Biochemist: A tyrosine sits among the leucines and charged side chains of a helical surface on our target, a pectinesterase inhibitor domain-containing protein from wheat, Triticum aestivum.

The target sequence is: MQQGHINLSPSHKEETTAYAILVLSAAVESTRTTSHTLTYQLQKNASISVQERAFYGACLTDYVAALNSLYHTLVVMLPNCFFQGINDDYLSALASVNSCRDRFIGPAMYMSPVYPLVLADRNKALLAYSLGKLLL

The starting binder, a three-helix miniprotein of 68 residues, is: MISLEELSKKIDAPAEEFAEKEAEEGEKEEKSPKEKAEEIVKLFEELRKEIQGDESPLEVLKKYRENS

Predicted starting complex, target first:
């Protein structure tokens, strides 16, 4: 299947696919770990405010959506060479992680242990997306 | 072979650097597909520096497929 190729040699395409899978795997792992951190904060941290509890819950919803999109790419789309749909999966995941990021305003940007994790997750998802575009 | 957790941590800095470059250039004209491919190739070089051992991406992918 040759549709959507960026002009890479066959050996570079195999290597690019391997990197895309590796980086996407790392993004899935990072996203999953942050979702567990969000769950921990909601279940065990009695000190978070009502407002923090509300946006951590909304962030967890965002993260479930992001994880579903990234995981679908990792286990369905890339192994079967279904490259045409992966941009939508990546962009959906980025939108979901960015939605969570945007809930952090003011002091939360500086004091929440979750905020830097969300930023790192967004960066990895962006990198995975950019590698995936090379496969189109 | 490093674990996915270790790989994720090693990717943090390269991913941050890539995102910063994209933000700066996203405020300008969009790059051609060729220019974007060249940036991604440079990123592959950085990822190799962050992946320890003698394993190529292809060798790591083989092991991943054997364990799935």
């Amino acid at each position: 299947m040759q549709q959507g190729h960026i002009n890479l040699s066959p050996s570079h395409k195999e290597e690019t696919t391997a990197y895309a899978i590796l980086v996407l795997s790392a993004a899935v792992e990072s996203t999953r770990t942050t979702s567990h951190t969000l769950t921990y904060q909601l279940q065990k941290n009695a000190s978070i405010s009502v407002q923090e509890r509300a946006f951590y819950g909304a962030c967890l919803t965002d993260y479930v959506a992001a994880l579903n999109s990234l995981y679908h790419t990792l286990v369905v789309m890339l192994p079967n060479c279904f490259f045409q749909g992966i941009n939508d999966d990546y962009l959906s995941a980025l939108a979901s992680v960015n939605s969570c990021r945007d809930r952090f305003i003011g002091p939360a940007m500086y004091m929440s242990p979750v905020y830097p994790l969300v930023l790192a997750d967004r960066n990895k998802a962006l990198l995975a997306y950019s590698l995936g575009k090379l496969l189109l | 072979m490093i674990s996915l957790e270790e790989l994720s941590k090693k990717i943090d800095a390269p991913a941050e650097e890539f995102a910063e470059k994209e933000a700066e250039e996203g405020e300008k004209e969009e790059k051609s597909p060729k220019e974007k491919a060249e940036e991604i190739v440079k990123l592959f070089e950085e990822l190799r520096k962050e992946i320890q051992g003698d394993e190529s991406p292809l060798e790591v992918l083989k092991k991943y497929r054997e364990n799935s």

How do the two meet?

Structural biologist: All structures and effects here are computed rather than measured, with each effect reflecting how a prediction model rates the interface. That tyrosine, target Y19, lies against binder F44, R48 and P57. Binder I11, A15 and F18 on helix 1 cover a patch that includes target V23, K124 and L127. Salt bridges join binder D12 to target K124 and binder R48 to target E15.

Biochemist: Call the best design so far the parent. What do A37M and V60T do to it?

Structural biologist: Predicted binding is about the same, so the parent stays. On helix 2, M37 lies against target L134, where alanine touched target I6. On helix 3, the more polar T60 only grazes target L22, which valine packed against, and binder L7 loses that leucine too.

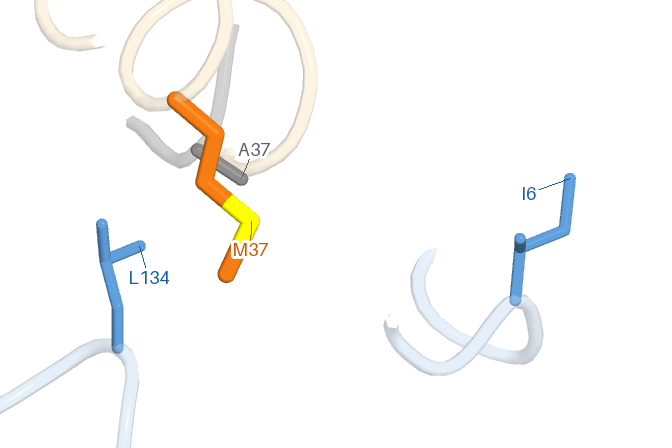
A37M is shown near target I6 and L134, with the old side chain gray, the new one orange and target residues blue. Here and below, any dashes link polar atoms that lie close in one sampled model; the text counts only contacts that most of the models share.

Biochemist: What about E22K with F44N?

Structural biologist: This candidate is predicted to bind more tightly and becomes the parent. Binder position 22 on helix 1 has no stable contact either way. On helix 2, F44 packed against target Y19 and L131; N44 keeps Y19 and hydrogen-bonds to target T16. Y19 also gains a backbone hydrogen bond with binder R48 and packing from binder I51. A smaller, polar residue may let this helix settle around the tyrosine, though neither change is tested alone.

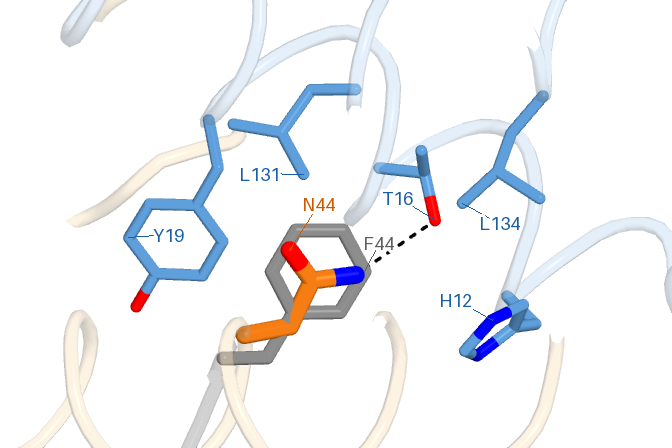
F44N is shown with target H12, T16, Y19, L131 and L134.

Biochemist: And S8K?

Structural biologist: It is predicted to weaken binding greatly and is dropped. In this parent, S8 on helix 1 rests against target A26. With lysine, the binder cannot be placed reliably, so there are no new contacts to read. A long, charged side chain may not fit where serine sits so close.

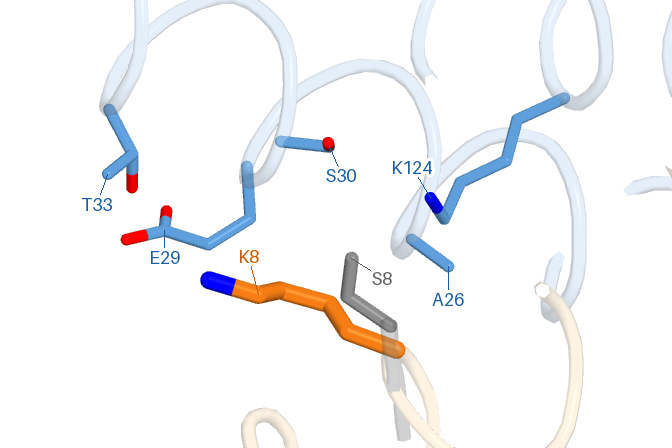
S8K is shown with target A26, E29, S30, T33 and K124.

Biochemist: What does reversing a charge with E16K do?

Structural biologist: It leaves predicted binding essentially unchanged and is not kept. Either side chain only brushes target N123 from helix 1, so its charge seems unimportant. Binder S8 also loses target A26, at no evident cost.

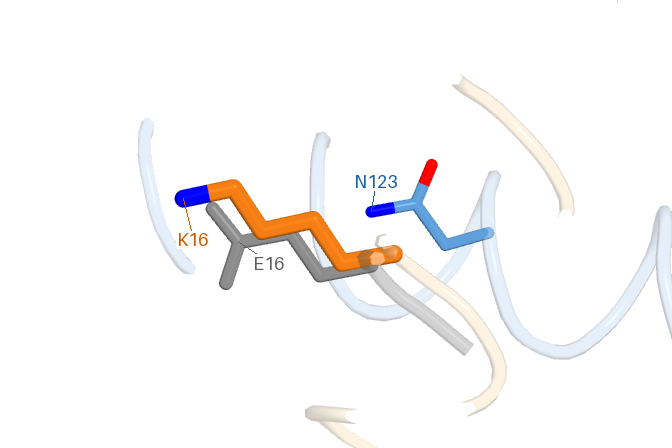
E16K is shown beside target N123.

Biochemist: How does P14A fare?

Structural biologist: It is predicted to strengthen binding and is carried forward. Proline had no stable contact, and alanine barely reaches target L127. Proline disrupts helical hydrogen bonding, so the benefit may come from a more regular helix 1. Packing is redistributed: binder I11, E39 and N44 gain target L22, L134 and T16, respectively, while binder L4, L7 and S8 lose target E29, L22 and A26.

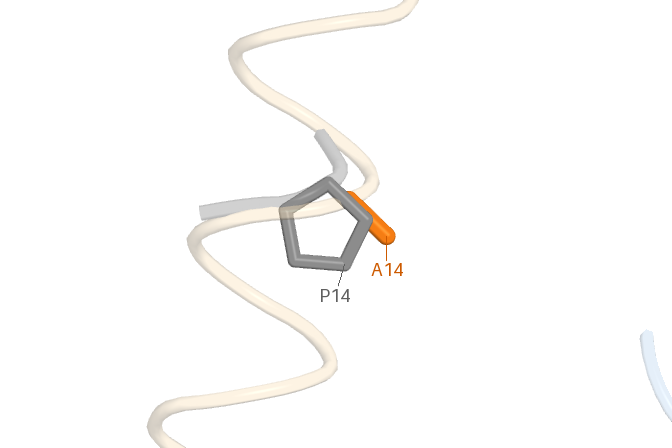
P14A is shown with no target residue close enough to draw.

Biochemist: What happens with K31L and E50K?

Structural biologist: The pair is predicted to tighten binding, giving a new parent. In the loop after helix 1, L31 just reaches target L134, where lysine had no lasting contact. Binder position 50 on helix 2 has no partner before or after. These contacts do little to explain the gain.

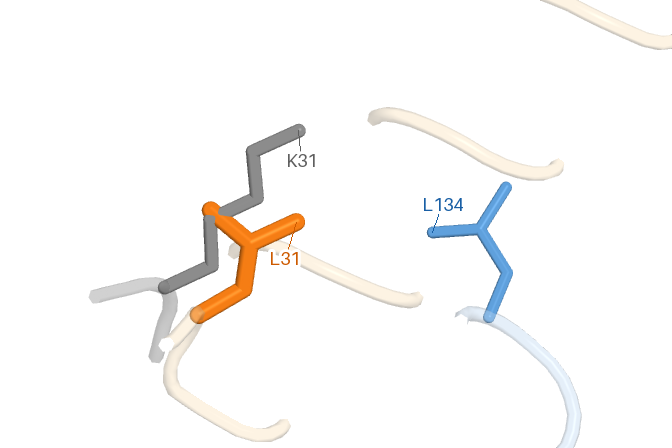
K31L is shown near target L134.

Biochemist: And Q52F together with K63E?

Structural biologist: This candidate is predicted to bind more tightly, and both changes stay. Q52 on helix 2 hydrogen-bonded to target Y19, whereas F52 packs against both Y19 and target L22. Binder position 63 on helix 3 remains out of contact. The binder shifts: its N44 gains a backbone hydrogen bond with Y19 and a hydrogen bond to target S130, its I11 moves from target L22 to V23, and its K36 and A37 release target L136 and L8. An aromatic ring plausibly suits the tyrosine and leucine patch, but its effect is not isolated.

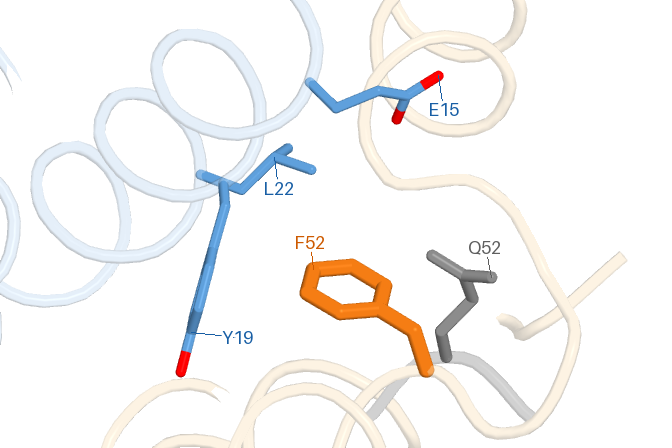
Q52F is shown with target E15, Y19 and L22.

Biochemist: What does S8K do on this parent, alongside E66K?

Structural biologist: Predicted binding holds level, and the parent stands. Binder S8 now has no stable contact, and K8 merely grazes target E29. Binder position 66 on helix 3 engages nothing with either charge.

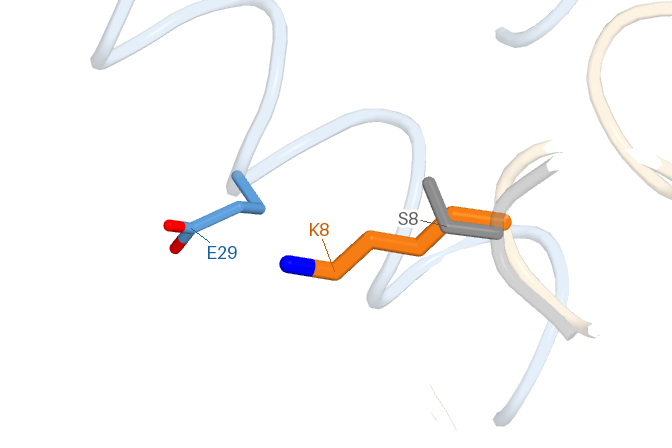
S8K, from the candidate that also carries E66K, is shown near target E29.

Biochemist: And S8K by itself?

Structural biologist: Again there is no real change in predicted binding, and it is not kept. Lysine makes the same glancing contact with target E29. The change that was so damaging earlier is tolerated here, perhaps because binder position 8 no longer rests on target A26.

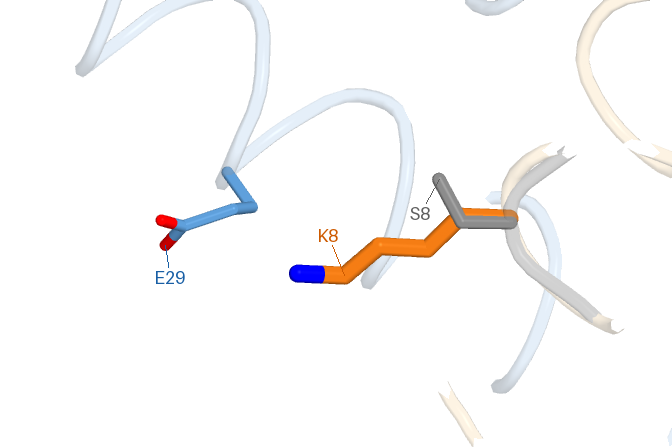
S8K alone is shown near target E29.

Biochemist: What about K10R, A13E and E66K?

Structural biologist: The candidate is predicted to bind about as well as the parent, which remains. Binder positions 10 and 13 on helix 1, like 66, have no lasting target contact in either form, so these side chains probably face solvent.

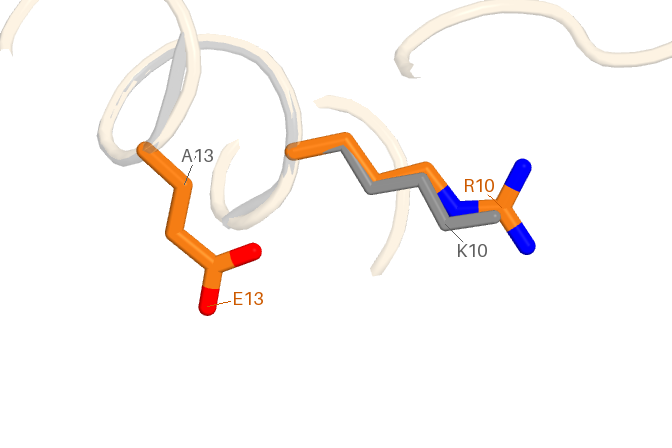
K10R and A13E are shown with no target residue near enough to draw.

Biochemist: Does E66K do anything alone?

Structural biologist: It is predicted to be neutral and is left out. Neither glutamate nor lysine finds a target partner from this end of helix 3.

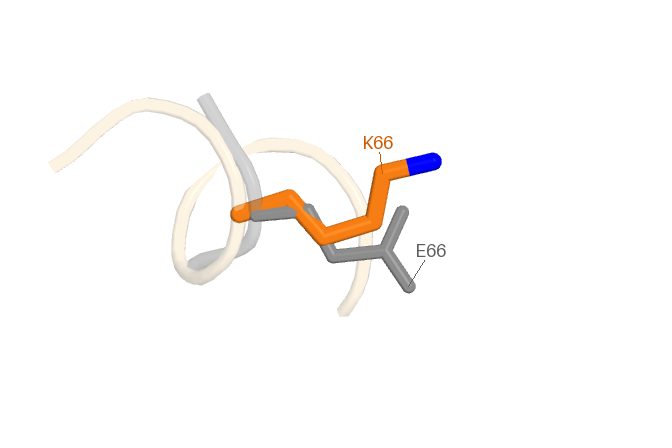
E66K is shown with no target residue within drawing range.

Biochemist: How about S8K, E25I and Y64I together?

Structural biologist: They are predicted to strengthen binding, and all enter the parent. K8 again brushes target E29, and binder position 25 on helix 1 has no stable contact either way. On helix 3, Y64 packed against target L22, which I64 hardly reaches. The contacts do not explain the gain. Since S8K alone was neutral on the same parent, one or both isoleucines, or the combination, probably matter.

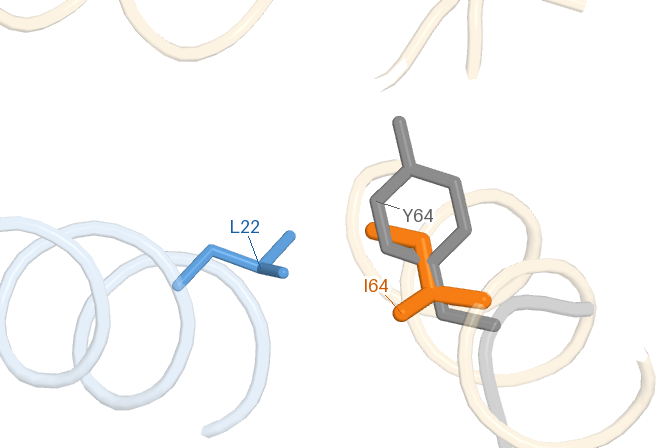
Y64I is shown beside target L22.

Biochemist: What comes of E16K, K34E and N44H?

Structural biologist: Predicted binding barely moves, so none is kept. H44 preserves asparagine's hydrogen bonds with target Y19 and S130 and its packing on L131, and adds packing on target S130 and L134. Binder position 16 still grazes target N123, and binder position 34 on helix 2 stays unengaged. The salt bridge from binder R48 to target E15 is lost.

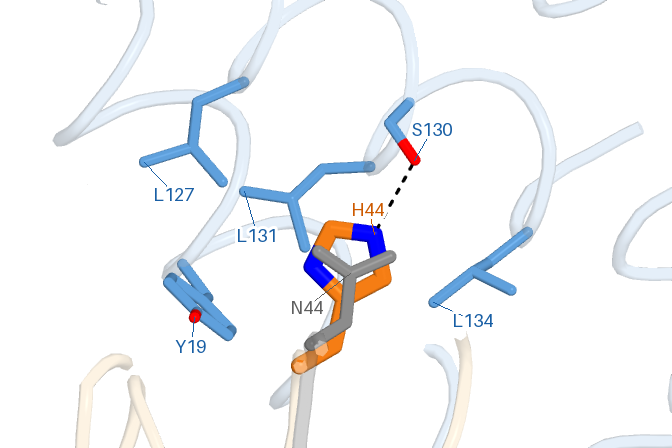
N44H is shown with target Y19, L127, S130, L131 and L134.

Biochemist: And A15L?

Structural biologist: That candidate is predicted to bind far more weakly and is discarded. Binder A15 on helix 1 nestles among target N123, K124 and L127. Leucine keeps the latter two, but the binder shifts and its I11 loses target V23, A26 and K124. The likely reason is that a methyl group fits here, while a larger side chain wedges the helices apart.

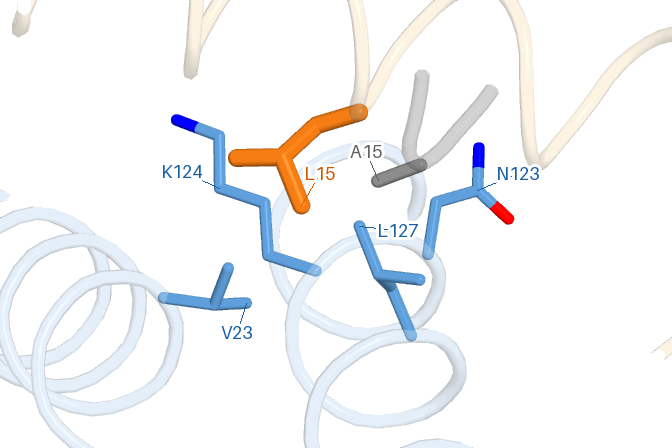
A15L is shown with target V23, N123, K124 and L127.

Biochemist: What about I11F with A15S?

Structural biologist: The pair is predicted to weaken binding sharply, so the parent stays. The binder moves, with F11 keeping target V23 and A26 but trading K124 for L22. S15 holds none of alanine's contacts. The bulky ring may displace helix 1, or serine may be too polar for that snug spot; this candidate cannot separate the two.

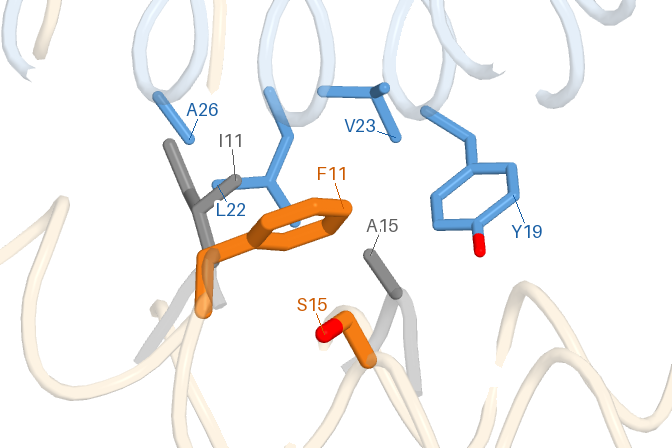
I11F and A15S are shown with target Y19, L22, V23 and A26, with the old binder laid onto the new pose.

Biochemist: How does N44H do when paired with A13E?

Structural biologist: Binding is predicted to be much the same, and neither is adopted. Binder position 13 remains out of contact. H44 again keeps the hydrogen bonds and adds packing on target S130 and L134. Either polar residue seems to serve, with no evident reward for the extra packing.

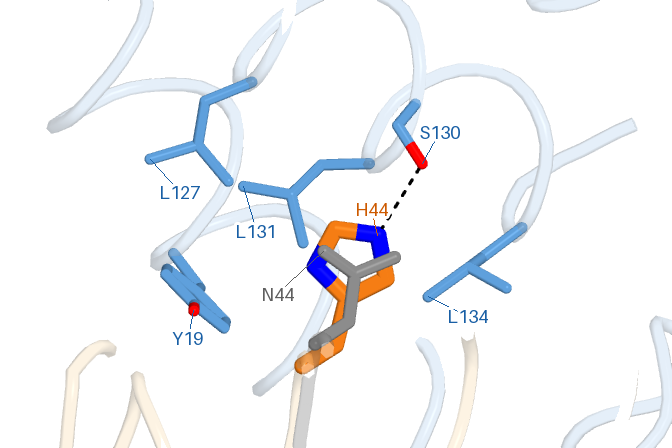
N44H, from the candidate with A13E, is shown with target Y19, L127, S130, L131 and L134.

Biochemist: What do L7A, E16F and V41Y do?

Structural biologist: They leave predicted binding about where it was and are not carried forward. F16 exchanges a light touch on target N123 for packing on L119 and A120. On helix 2, Y41 lies against target I6, H12 and L134, where valine only grazed L134. On helix 1, A7 gives up a faint contact with target L22, which binder I11 picks up, and binder R48 loses its salt bridge to target E15. Gains and losses may cancel, or each may matter little.

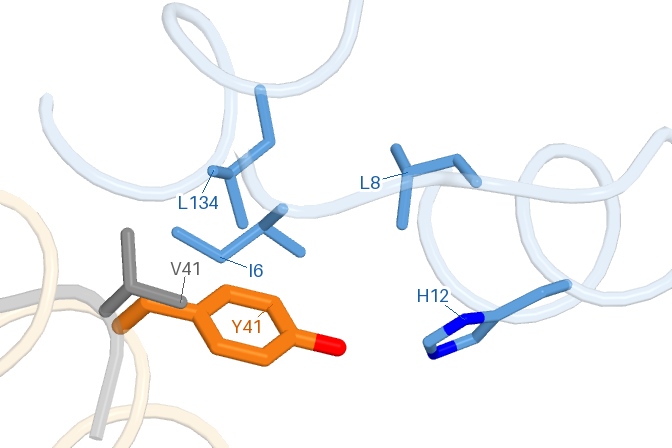
V41Y is shown with target I6, L8, H12 and L134.

Biochemist: And F18L?

Structural biologist: Predicted binding is similar, and the parent keeps phenylalanine. From helix 1, leucine still covers target L126 and L127 but loses S130. Hydrophobic cover of those leucines seems sufficient, without an aromatic ring.

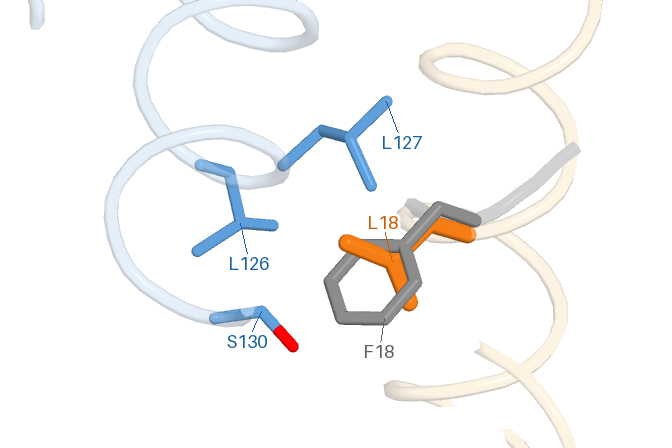
F18L is shown with target L126, L127 and S130.

Biochemist: What about K8L?

Structural biologist: It makes no appreciable difference to predicted binding, so lysine stays. Leucine packs against target A26 in place of lysine's brush with target E29. In this parent, reaching A26 from there appears to add little.

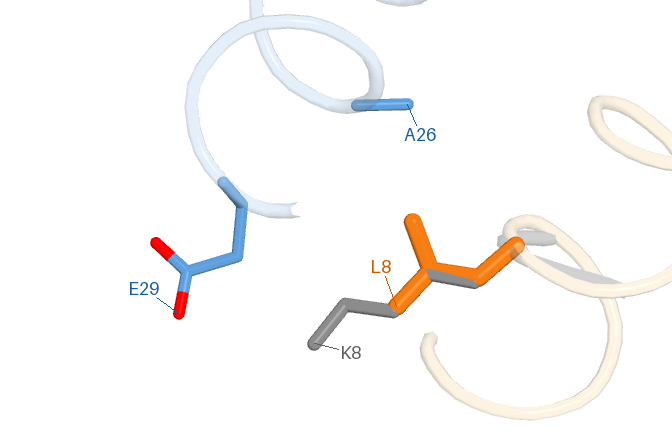
K8L is shown with target A26 and E29.

Biochemist: Which design comes out best overall?

Structural biologist: The current parent, which carries S8K, P14A, E22K, E25I, K31L, F44N, E50K, Q52F, K63E and Y64I. It is predicted to bind far more tightly than the starting design, and its interface is modelled with confidence.

Its sequence is: MISLEELKKKIDAAAEEFAEKKAEIGEKEELSPKEKAEEIVKLNEELRKKIFGDESPLEVLKEIRENS

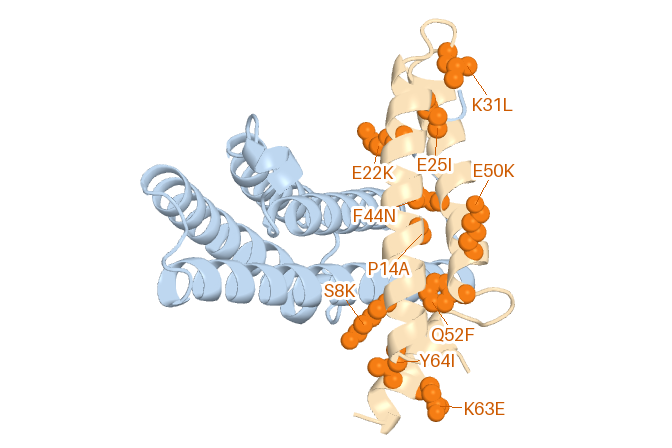
The final complex is shown with the target pale blue, the binder pale orange and the side chains that differ from the start as orange spheres.

Biochemist: So what does this target want from a binder?

Structural biologist: The predictions favor nonpolar packing around target Y19 and L22, supplied by binder I51, F52, P57, V60 and L61, with binder L58 on neighboring target A18. Polar contacts border that patch. Binder position 44 takes asparagine or histidine, hydrogen-bonding with target Y19 and S130. Binder R48 and S56 engage target E15, although some candidates lose the R48 salt bridge without a net penalty.

Along helix 1, they favor alanine over proline at 14, isoleucine at 11 against target V23, A26 and K124, and a small alanine at 15 against target N123, K124 and L127. Binder D12 pairs with target K124, while phenylalanine or leucine at binder position 18 covers target L126 and L127.

They argue against bulk at binder position 15, against combining a larger 11 with a polar 15, and against lysine at 8 when that position sits close against target A26. Charge changes away from the interface and extra packing at its rim are often neutral, so the predictions favor preserving the close fit of helix 1 and the packing around target Y19.